The patch of target covered by this antibody has two helical stretches joined by a loop. The heavy chain (HC) spans both helices and part of the loop, while the light chain (LC) works mostly on the loop. The surface is mixed: greasy side chains lie close to acidic ones, so neighboring binder positions can need quite different chemistry.

The target is a DUF7041 domain-containing protein from the porcelain crab Petrolisthes cinctipes, and the binder is an antibody Fv. Nobody measured binding here; every structure and every outcome below was computed by a prediction model.

Target sequence: MENQTTSPAVYGPPPPFVGDSPDIWIIQLDLYFARAQIAQQEVKFQTAVSLLPAHHVMEFIDMIRDPSVQAYDELCGALRSLLGKSTEENLRSILAAQQLGDRKPS

Starting binder: VH: QVQLKQSDAELVKPGASVKISCKASGYGFLLSQMHWVKQKPEQGLDWIGYILPIVDSTKYNEKFKDKVTLTADKSSSTASMHLNSLTSEDSAVYFCKRTVFGLEYWGQGTTLTVSS VL: DILMTQSHKFMSTSVGDRVSITCKASQDVSDYFAWYQQKPGRSPKVLIYSATTRDTGVPDRFTGSGSGTDFTLTISNVQSEDLTDYFCQQSLGNILTFGVGTKLELK

Predicted complex (target, then binder):
């Protein structure tokens, strides 16, 4: 028998937060929103915030209390910037470790 | 402790461009929107727009979108407002403002005088 | 755009009086609303945010009330330092609009 006709119940729960892969989580969220026909920034933002662990809620508290008209896009960008590592940062870490290991004592 | 320090007053000629800066001290620069506000002596306050530095996301008042460009320099915690094609109507005091953990901060204001 | 209307550009009062300054939004802004004080040559200072919450360090004589479209700043027991400019601001969606201000003057 079919479940309720409400959007979240019909399409299952939104994907759980994946902090070490923010790009993947955001892709999964956007697929969820497309299937549920959710387009409004406000609704997407509220859904995403409800899935965040407490330390991110505190980190983004000003966004959450006073959301902008583009709050979902801003949150997603912030998550990518804070939780993603750049290829440059990863390369610098590898190079710094090699330089310390290869250098003679002065 | 969060403070906002704006660049000094500017006296410029019509047709020129100017950059007004706003340096944030303390933390929270990346995740706090920096708003810009114009105040003329006989008129109220006009909202110009904001920038969210972590992603360079901007929103402009349509009145200012062709006049103003907002930027942020993450390494120096400095937001800047670039005004182009200056006229006497651009003479005003310009403020930066932001909210960090629910506390609101305003810069001291930068007076721009466009003199023919 | 959301228009913020303060009906009086000037209001006269005396020290010790009670005065109320009103602001009307052209549409519902919920509690995304603030009152500011500005003294000559100074930056604006928030008095009340979220329509009714007094900012840290603001004296108890300043009271914000209202929600939605109709908002009031009440100053009880007016002091000489209160004789300055007051304006309202809405911030719904982080798009700001300001009232033109009300100058509180000595009668």
């Amino acid at each position: 028998m079919e479940n309720q006709t409400t959007s979240p119940a019909v399409y299952g729960p939104p994907p759980p937060f994946v902090g070490d892969s923010p790009d993947i989580w955001i892709i999964q969220l956007d697929l969820y929103f497309a299937r549920a026909q959710i387009a409004q920034q406000e609704v997407k933002f509220q859904t995403a915030v409800s899935l965040l662990p407490a330390h991110h809620v505190m980190e983004f508290i000003d966004m959450i209390r006073d959301p902008s008209v583009q709050a979902y896009d801003e949150l997603c960008g912030a998550l990518r910037s804070l939780l993603g590592k750049s290829t440059e940062e990863n390369l610098r870490s590898i190079l710094a470790a090699q330089q310390l290991g290869d250098r003679k004592p002065s | 402790q969060v403070q906002l320090k704006q660049s000094d007053a500017e006296l410029v000629k019509p047709g020129a461009s100017v950059k007004i800066s706003c340096k944030a001290s303390g933390y929270g620069f990346l995740l706090s929107q920096m708003h810009w506000v114009k105040q003329k002596p006989e008129q109220g306050l006009d909202w110009i727009g904001y920038i969210l530095p972590i992603v360079d996301s901007t929103k402009y008042n349509e009145k200012f979108k062709d006049k103003v460009t907002l930027t942020a320099d993450k390494s120096s915690s400095t937001a800047s407002m670039h005004l182009n094609s200056l006229t006497s109507e651009d003479s005003a005091v310009y403020f930066c403002k932001r909210t960090v953990f629910g506390l609101e901060y305003w810069g001291q204001g930068t007076t721009l005088t466009v003199s023919s | 755009d959301i228009l913020m209307t303060q009906s009086h550009k000037f209001m006269s009062t005396s020290v010790g009086d009670r005065v109320s300054i009103t602001c009307k939004a052209s549409q519902d802004v919920s509690d995304y609303f603030a009152w500011y004080q500005q003294k000559p040559g100074r930056s604006p200072k928030v008095l009340i945010y979220s329509a009714t919450t007094r900012d840290t360090g603001v004296p108890d004589r300043f009271t914000g009330s209202g929600s939605g479209t109709d908002f009031t700043l009440t100053i009880s027991n007016v002091q000489s330092e209160d004789l300055t400019d007051y304006f309202c601001q809405q911030s719904l969606g982080n798009i700001l609009t300001f009232g033109v201000g009300t100058k509180l003057e000595l009668k």

Residues are numbered sequentially along each chain shown, not by an antibody scheme. The starting design was the first template, and a variant replaced it only if predicted to bind better.

## HC Ser57 and LC Gly93

As a result of changing HC serine 57 to asparagine and LC glycine 93 to leucine, predicted affinity toward the target was lost by a wide margin. The template stayed. Ser57, in CDR-H2, had hydrogen-bonded to target Gln70 and Glu74. Gly93, in CDR-L3, had paired backbone to backbone with target Val69. The model could not place either replacement reliably. Both are bulkier than what they replaced, which may have crowded a close fit, but the two effects can't be separated.

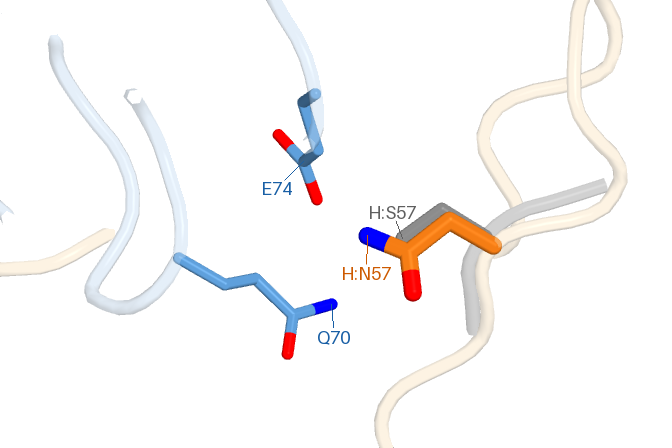
HC serine 57 to asparagine, laid onto the earlier design's pose, with target Gln70 and Glu74; the old side chain is gray, the new one orange and the target blue. In every panel, a dashed line is a polar contact in that particular model; the text goes by what most predictions agree on, which may be fewer bonds.

## HC Tyr50 and LC Tyr32

With HC tyrosine 50 to threonine and LC tyrosine 32 to proline, the predicted hold of the binder on the target loosened greatly, and the template was kept. Tyr50, in CDR-H2, had hydrogen-bonded to target Gln70 and Glu74; Thr50 had no steady contact. Tyr32, in CDR-L1, had packed against target Asp66, which Pro32 hardly met. The whole pose shifted, and HC Ser57, HC Thr58 and LC Asn94 each lost a hydrogen bond to the loop. Losing two large aromatic side chains at once probably left the binder poorly anchored.

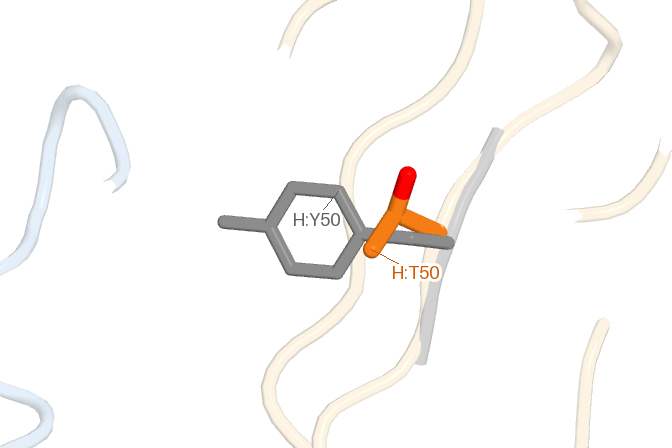
HC tyrosine 50 to threonine, with the old binder laid onto the new pose; no target residue is close enough to be drawn.

## LC Gly93

Judged against the template, LC glycine 93 to aspartate conferred much diminished predicted binding to the target. It was not carried forward. The glycine's backbone had bonded to the backbone of target Val69, and the model gave no trustworthy placement for Asp93. Glycine has no side chain, so any replacement adds bulk at this close contact, and aspartate adds charge too. That is a likely reason for the loss.

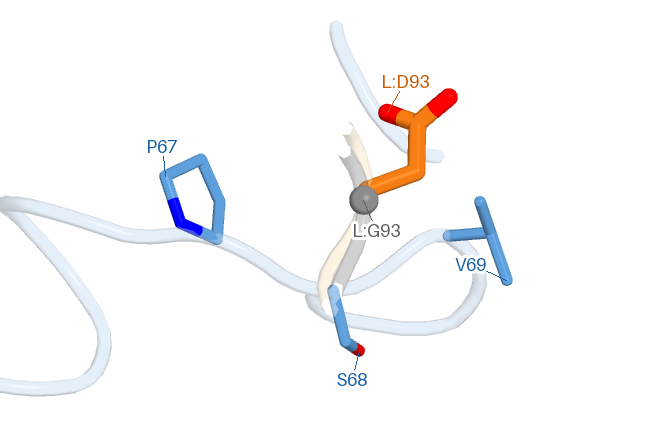
LC glycine 93 to aspartate, laid onto the earlier design's pose, with target Pro67, Ser68 and Val69.

## HC Leu52 and HC Val100

As a result of changing HC leucine 52 to isoleucine and HC valine 100 to tyrosine, predicted affinity was heavily lost, so the template held. Leu52, in CDR-H2, had packed against target Glu74, while Val100, in CDR-H3, had only grazed target Asp62. Neither new residue was placed with confidence. Tyrosine is far larger than valine and may have been hard to fit, though the pair doesn't show which substitution did the harm.

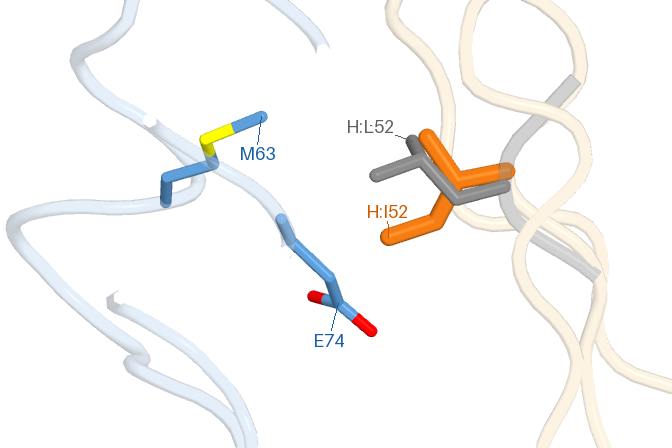
HC leucine 52 to isoleucine, laid onto the earlier design's pose, with target Met63 and Glu74.

## HC Leu31 and HC Ser57

With HC leucine 31 to tyrosine and HC serine 57 to glutamate, the binder's predicted hold loosened greatly, and the template was unchanged. Leu31, in CDR-H1, had nestled against target Glu59, Phe60 and Leu82, and Ser57 had hydrogen-bonded to Gln70 and Glu74. Neither replacement settled into a dependable position. Putting Glu57 near the target's own Glu74 would probably cause charge repulsion, but the contribution of Tyr31 remains unknown.

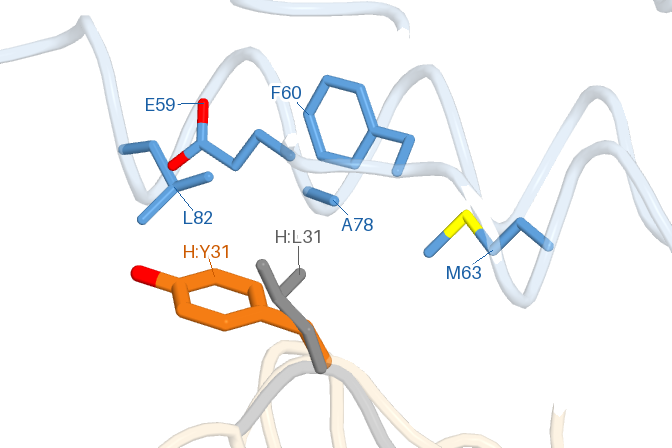
HC leucine 31 to tyrosine, laid onto the earlier design's pose, with target Glu59, Phe60, Met63, Ala78 and Leu82.

## HC Val55 and HC Ser57

Compared with the template, HC valine 55 to tyrosine together with HC serine 57 to methionine conferred much poorer predicted binding, and neither was kept. Val55, in CDR-H2, had sat against target Gly77, while Ser57 had bonded to Gln70 and Glu74. The model was unsure where both new side chains would go. Methionine can't replace serine's side-chain hydrogen bonds, a plausible part of the loss, and tyrosine brought extra bulk beside Gly77.

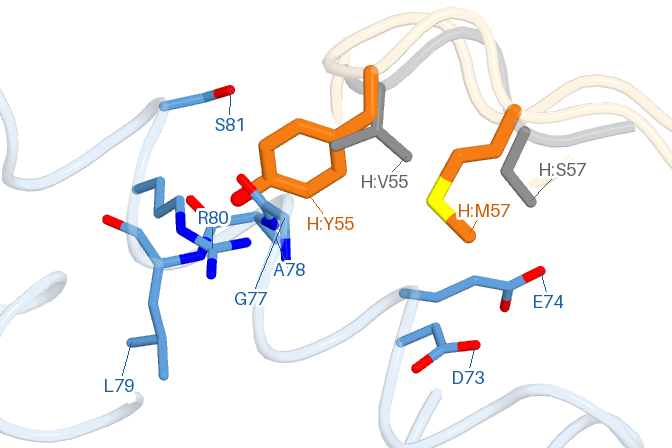
HC valine 55 to tyrosine and HC serine 57 to methionine, laid onto the earlier design's pose, with target residues including Glu74, Gly77, Ala78 and Ser81.

## LC Ile95

As a result of changing LC isoleucine 95 to asparagine, predicted affinity toward the target fell sharply, and the template remained. Ile95, in CDR-L3, had packed against target Val69, one greasy side chain against another. Asn95 had no reliable placement. A polar side chain is a poor partner for valine, which probably explains much of the drop.

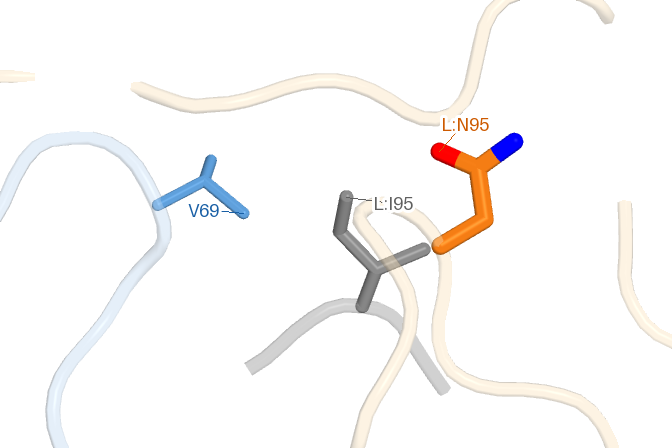
LC isoleucine 95 to asparagine, laid onto the earlier design's pose, with target Val69.

## HC Thr99 and LC Ile95

With HC threonine 99 to lysine and LC isoleucine 95 to leucine, the predicted hold of the binder on the target tightened. This variant became the new template. Thr99, in CDR-H3, had merely brushed target Asp62; Lys99 formed a salt bridge with target Asp66. Leu95 still packed against Val69, as isoleucine had. The new pairing of opposite charges is the clearest change and may account for the gain, though the two substitutions were not tested apart.

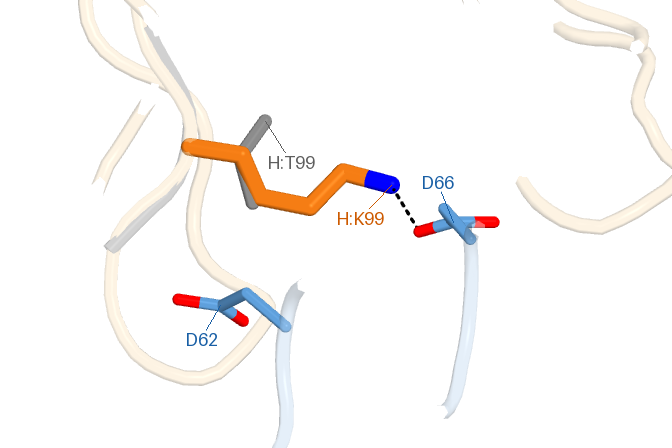
HC threonine 99 to lysine, with target Asp62 and Asp66.

## HC Ile54 and LC Gly93

Judged against the new template, HC isoleucine 54 to tyrosine and LC glycine 93 to methionine conferred far weaker predicted binding, so both were dropped. Ile54, in CDR-H2, had packed against target Ala78, Ser81 and Leu82, with a backbone hydrogen bond to Ser81. Tyr54 kept only the packing on Ala78 and Ser81. Met93 touched Ser68 and Val69 but lost glycine's backbone pairing with Val69. Both newcomers are larger, and the poorer fit is a reasonable suspect.

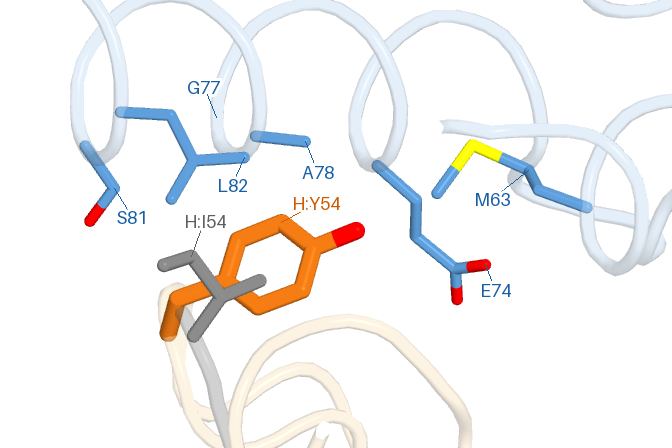
HC isoleucine 54 to tyrosine, with target Met63, Glu74, Gly77, Ala78, Ser81 and Leu82.

## HC Leu31

As a result of changing HC leucine 31 to glutamate, predicted affinity was lost by a large margin, leaving the template in place. The leucine had rested against target Glu59, Phe60 and Leu82. Glu31 could not be positioned with confidence. A negative charge suits neither the greasy Phe60 and Leu82 nor the like-charged Glu59, which likely explains the result.

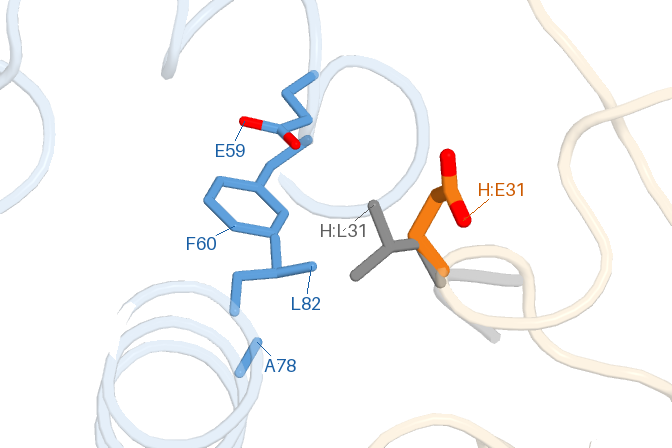
HC leucine 31 to glutamate, with target Glu59, Phe60, Ala78 and Leu82.

## HC Tyr50

With HC tyrosine 50 to serine, the predicted hold on the target was essentially unchanged, and the template was retained. Tyr50 had hydrogen-bonded to target Gln70 and Glu74, and Ser50 made no steady contact at all. Elsewhere, HC Ser32 gained packing on Asp62, HC Val55 on Glu74 and HC Lys59 on Ser68, while LC Tyr32 let go of Asp66. Those gains may have offset the loss of the large aromatic side chain.

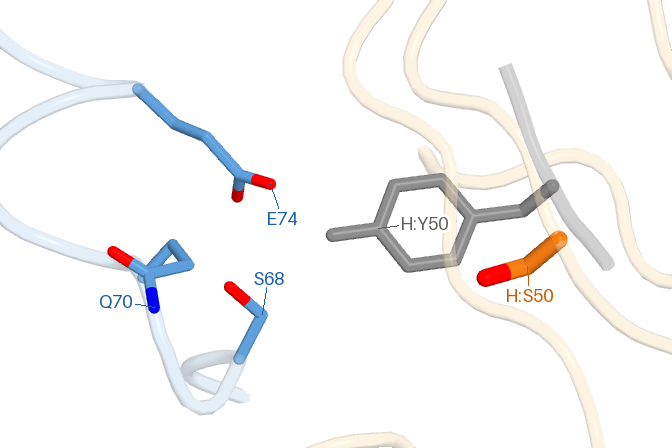
HC tyrosine 50 to serine, with target Ser68, Gln70 and Glu74.

## HC Val55 and HC Lys99

Set against the template, HC valine 55 to isoleucine and HC lysine 99 to isoleucine conferred much diminished predicted binding, and the template stood. Val55 had packed against target Gly77, and Lys99 had held its salt bridge with Asp66. Neither isoleucine was placed dependably. An uncharged side chain can't form that salt bridge, a probable contributor, but the small enlargement at position 55 may also have mattered.

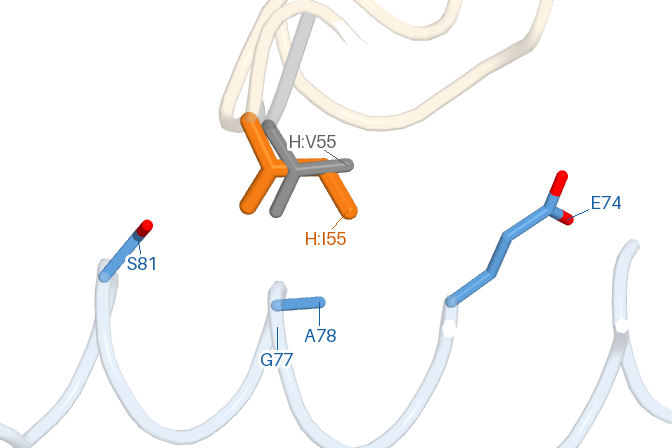
HC valine 55 to isoleucine, laid onto the earlier design's pose, with target Glu74, Gly77, Ala78 and Ser81.

## HC Val100 and HC Phe101

As a result of changing HC valine 100 to isoleucine and HC phenylalanine 101 to asparagine, predicted affinity was neither gained nor lost to any clear degree. The template was not replaced. Ile100, like valine, just skimmed target Asp62. Phe101, in CDR-H3, had packed against target Ile61; Asn101 gave that up but kept the backbone hydrogen bond to Asp62. That surviving bond doesn't depend on the side chain, which may be why the swap was tolerated.

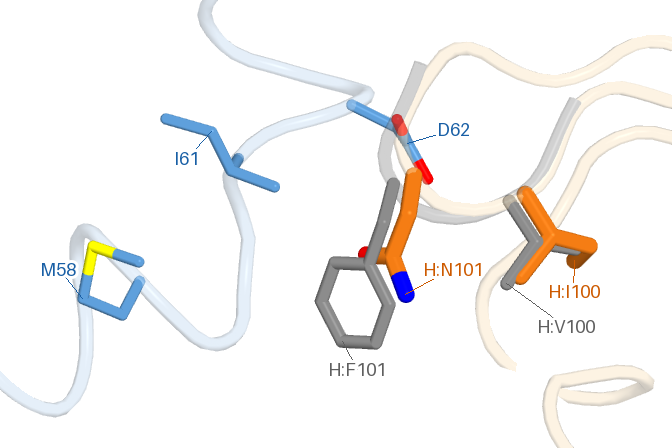
HC phenylalanine 101 to asparagine and HC valine 100 to isoleucine, with target Met58, Ile61 and Asp62.

## HC Tyr50 and HC Gly102

With HC tyrosine 50 to leucine and HC glycine 102 to phenylalanine, the binder's predicted grip loosened severely, and the template carried on. Leu50 lost tyrosine's contacts with Gln70 and Glu74. Phe102, in CDR-H3, kept glycine's backbone hydrogen bond to target Asp62 and added packing on Ile61 and Arg65. LC Ser50 also gained a hydrogen bond to Arg65, while HC Ser57 lost its bond to Gln70. The contacts alone don't explain so large a drop; strain from the bulky Phe102 is one possibility.

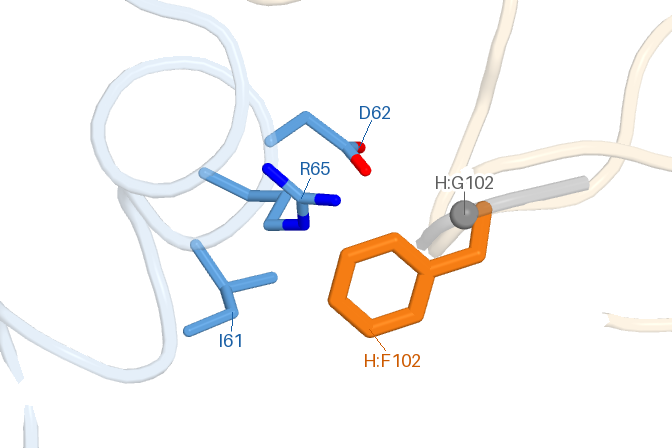
HC glycine 102 to phenylalanine, with target Ile61, Asp62 and Arg65.

## HC Tyr27 and HC Ile54

Relative to the template, HC tyrosine 27 to alanine and HC isoleucine 54 to tyrosine conferred greatly reduced predicted binding, so neither was adopted. Position 27, in CDR-H1, had no steady target contact before or after. Tyr54 kept the backbone hydrogen bond to target Ser81 and packed there, but lost isoleucine's packing on Ala78 and Leu82. The pose shifted, and HC Phe101 came away from Ile61. Tyrosine's size and polarity probably suited this greasy spot poorly, though a role for position 27 can't be excluded.

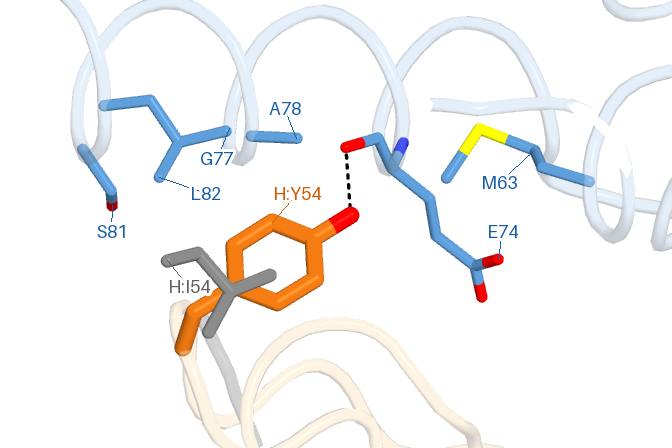
HC isoleucine 54 to tyrosine, with target Met63, Glu74, Gly77, Ala78, Ser81 and Leu82.

## HC Gln33

As a result of changing HC glutamine 33 to tyrosine, predicted affinity toward the target was gained, and this variant became the template. Gln33, in CDR-H1, had scarcely met target Ser68 and Glu74. Tyr33 packed against both and against Met63, and hydrogen-bonded to Ser68 and Glu74. HC Tyr50 also gained packing on Ser68, while LC Tyr32 lost its contact with Asp66. Tyrosine offers both an aromatic face and a hydroxyl, which likely suits this mix of greasy and polar neighbors.

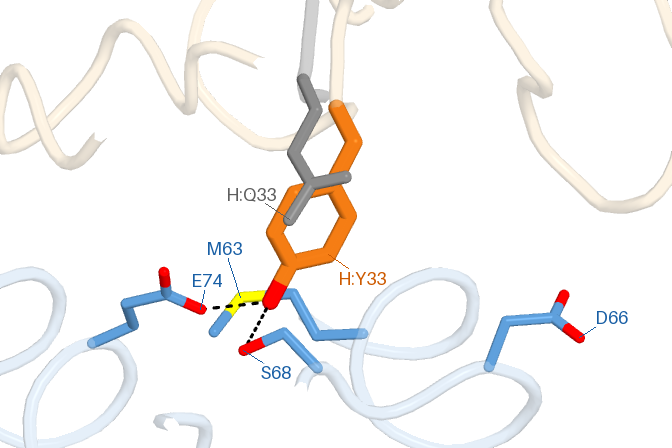
HC glutamine 33 to tyrosine, with target Met63, Asp66, Ser68 and Glu74.

## The best design

That last template was the best of the run, with predicted binding far better than the starting design's. It carries three substitutions: HC threonine 99 to lysine, LC isoleucine 95 to leucine and HC glutamine 33 to tyrosine.

Final binder: VH: QVQLKQSDAELVKPGASVKISCKASGYGFLLSYMHWVKQKPEQGLDWIGYILPIVDSTKYNEKFKDKVTLTADKSSSTASMHLNSLTSEDSAVYFCKRKVFGLEYWGQGTTLTVSS VL: DILMTQSHKFMSTSVGDRVSITCKASQDVSDYFAWYQQKPGRSPKVLIYSATTRDTGVPDRFTGSGSGTDFTLTISNVQSEDLTDYFCQQSLGNLLTFGVGTKLELK

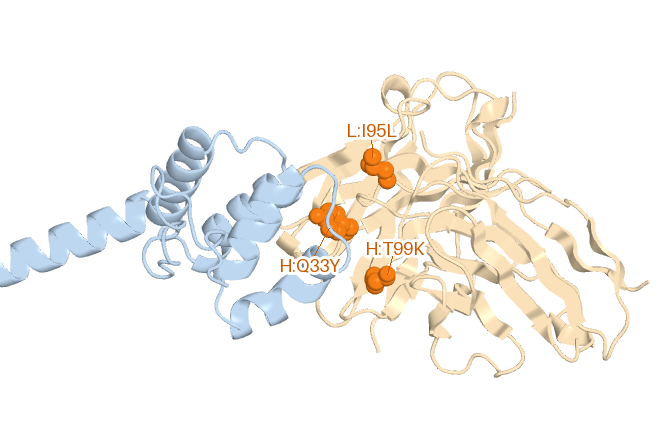
The whole final complex, with the target pale blue, the binder pale orange and the side chains that differ from the start shown as orange spheres.

## What this target wants from a binder

The predictions favor a heavy chain that matches each part of the patch in kind. Near target Phe60 and Leu82, HC position 31 should stay greasy: glutamate alone was costly there, and tyrosine failed in a pair. HC position 54 is best left as isoleucine, since tyrosine did badly in two different pairs.

Beside Ser68 and Glu74, tyrosine at HC 33 has the clearest support, because it was tested alone. Lysine at HC 99 fits the acidic Asp66, though both tests of that position involved a second substitution. Serine at HC 57 and valine at HC 55 look worth keeping, but their replacements were never tried alone.

On the light chain, position 93 should remain glycine, as aspartate alone was harmful and larger residues failed in pairs. Position 95 needs a greasy side chain against Val69: leucine was accepted, while asparagine was not.

Some positions appear more forgiving. Serine replaced tyrosine at HC 50 without a clear cost, and asparagine was tolerated at HC 101 alongside isoleucine at HC 100. Above all, avoid negative charge near the target's glutamates, polar side chains against its greasy spots, and added bulk where the chains already sit close.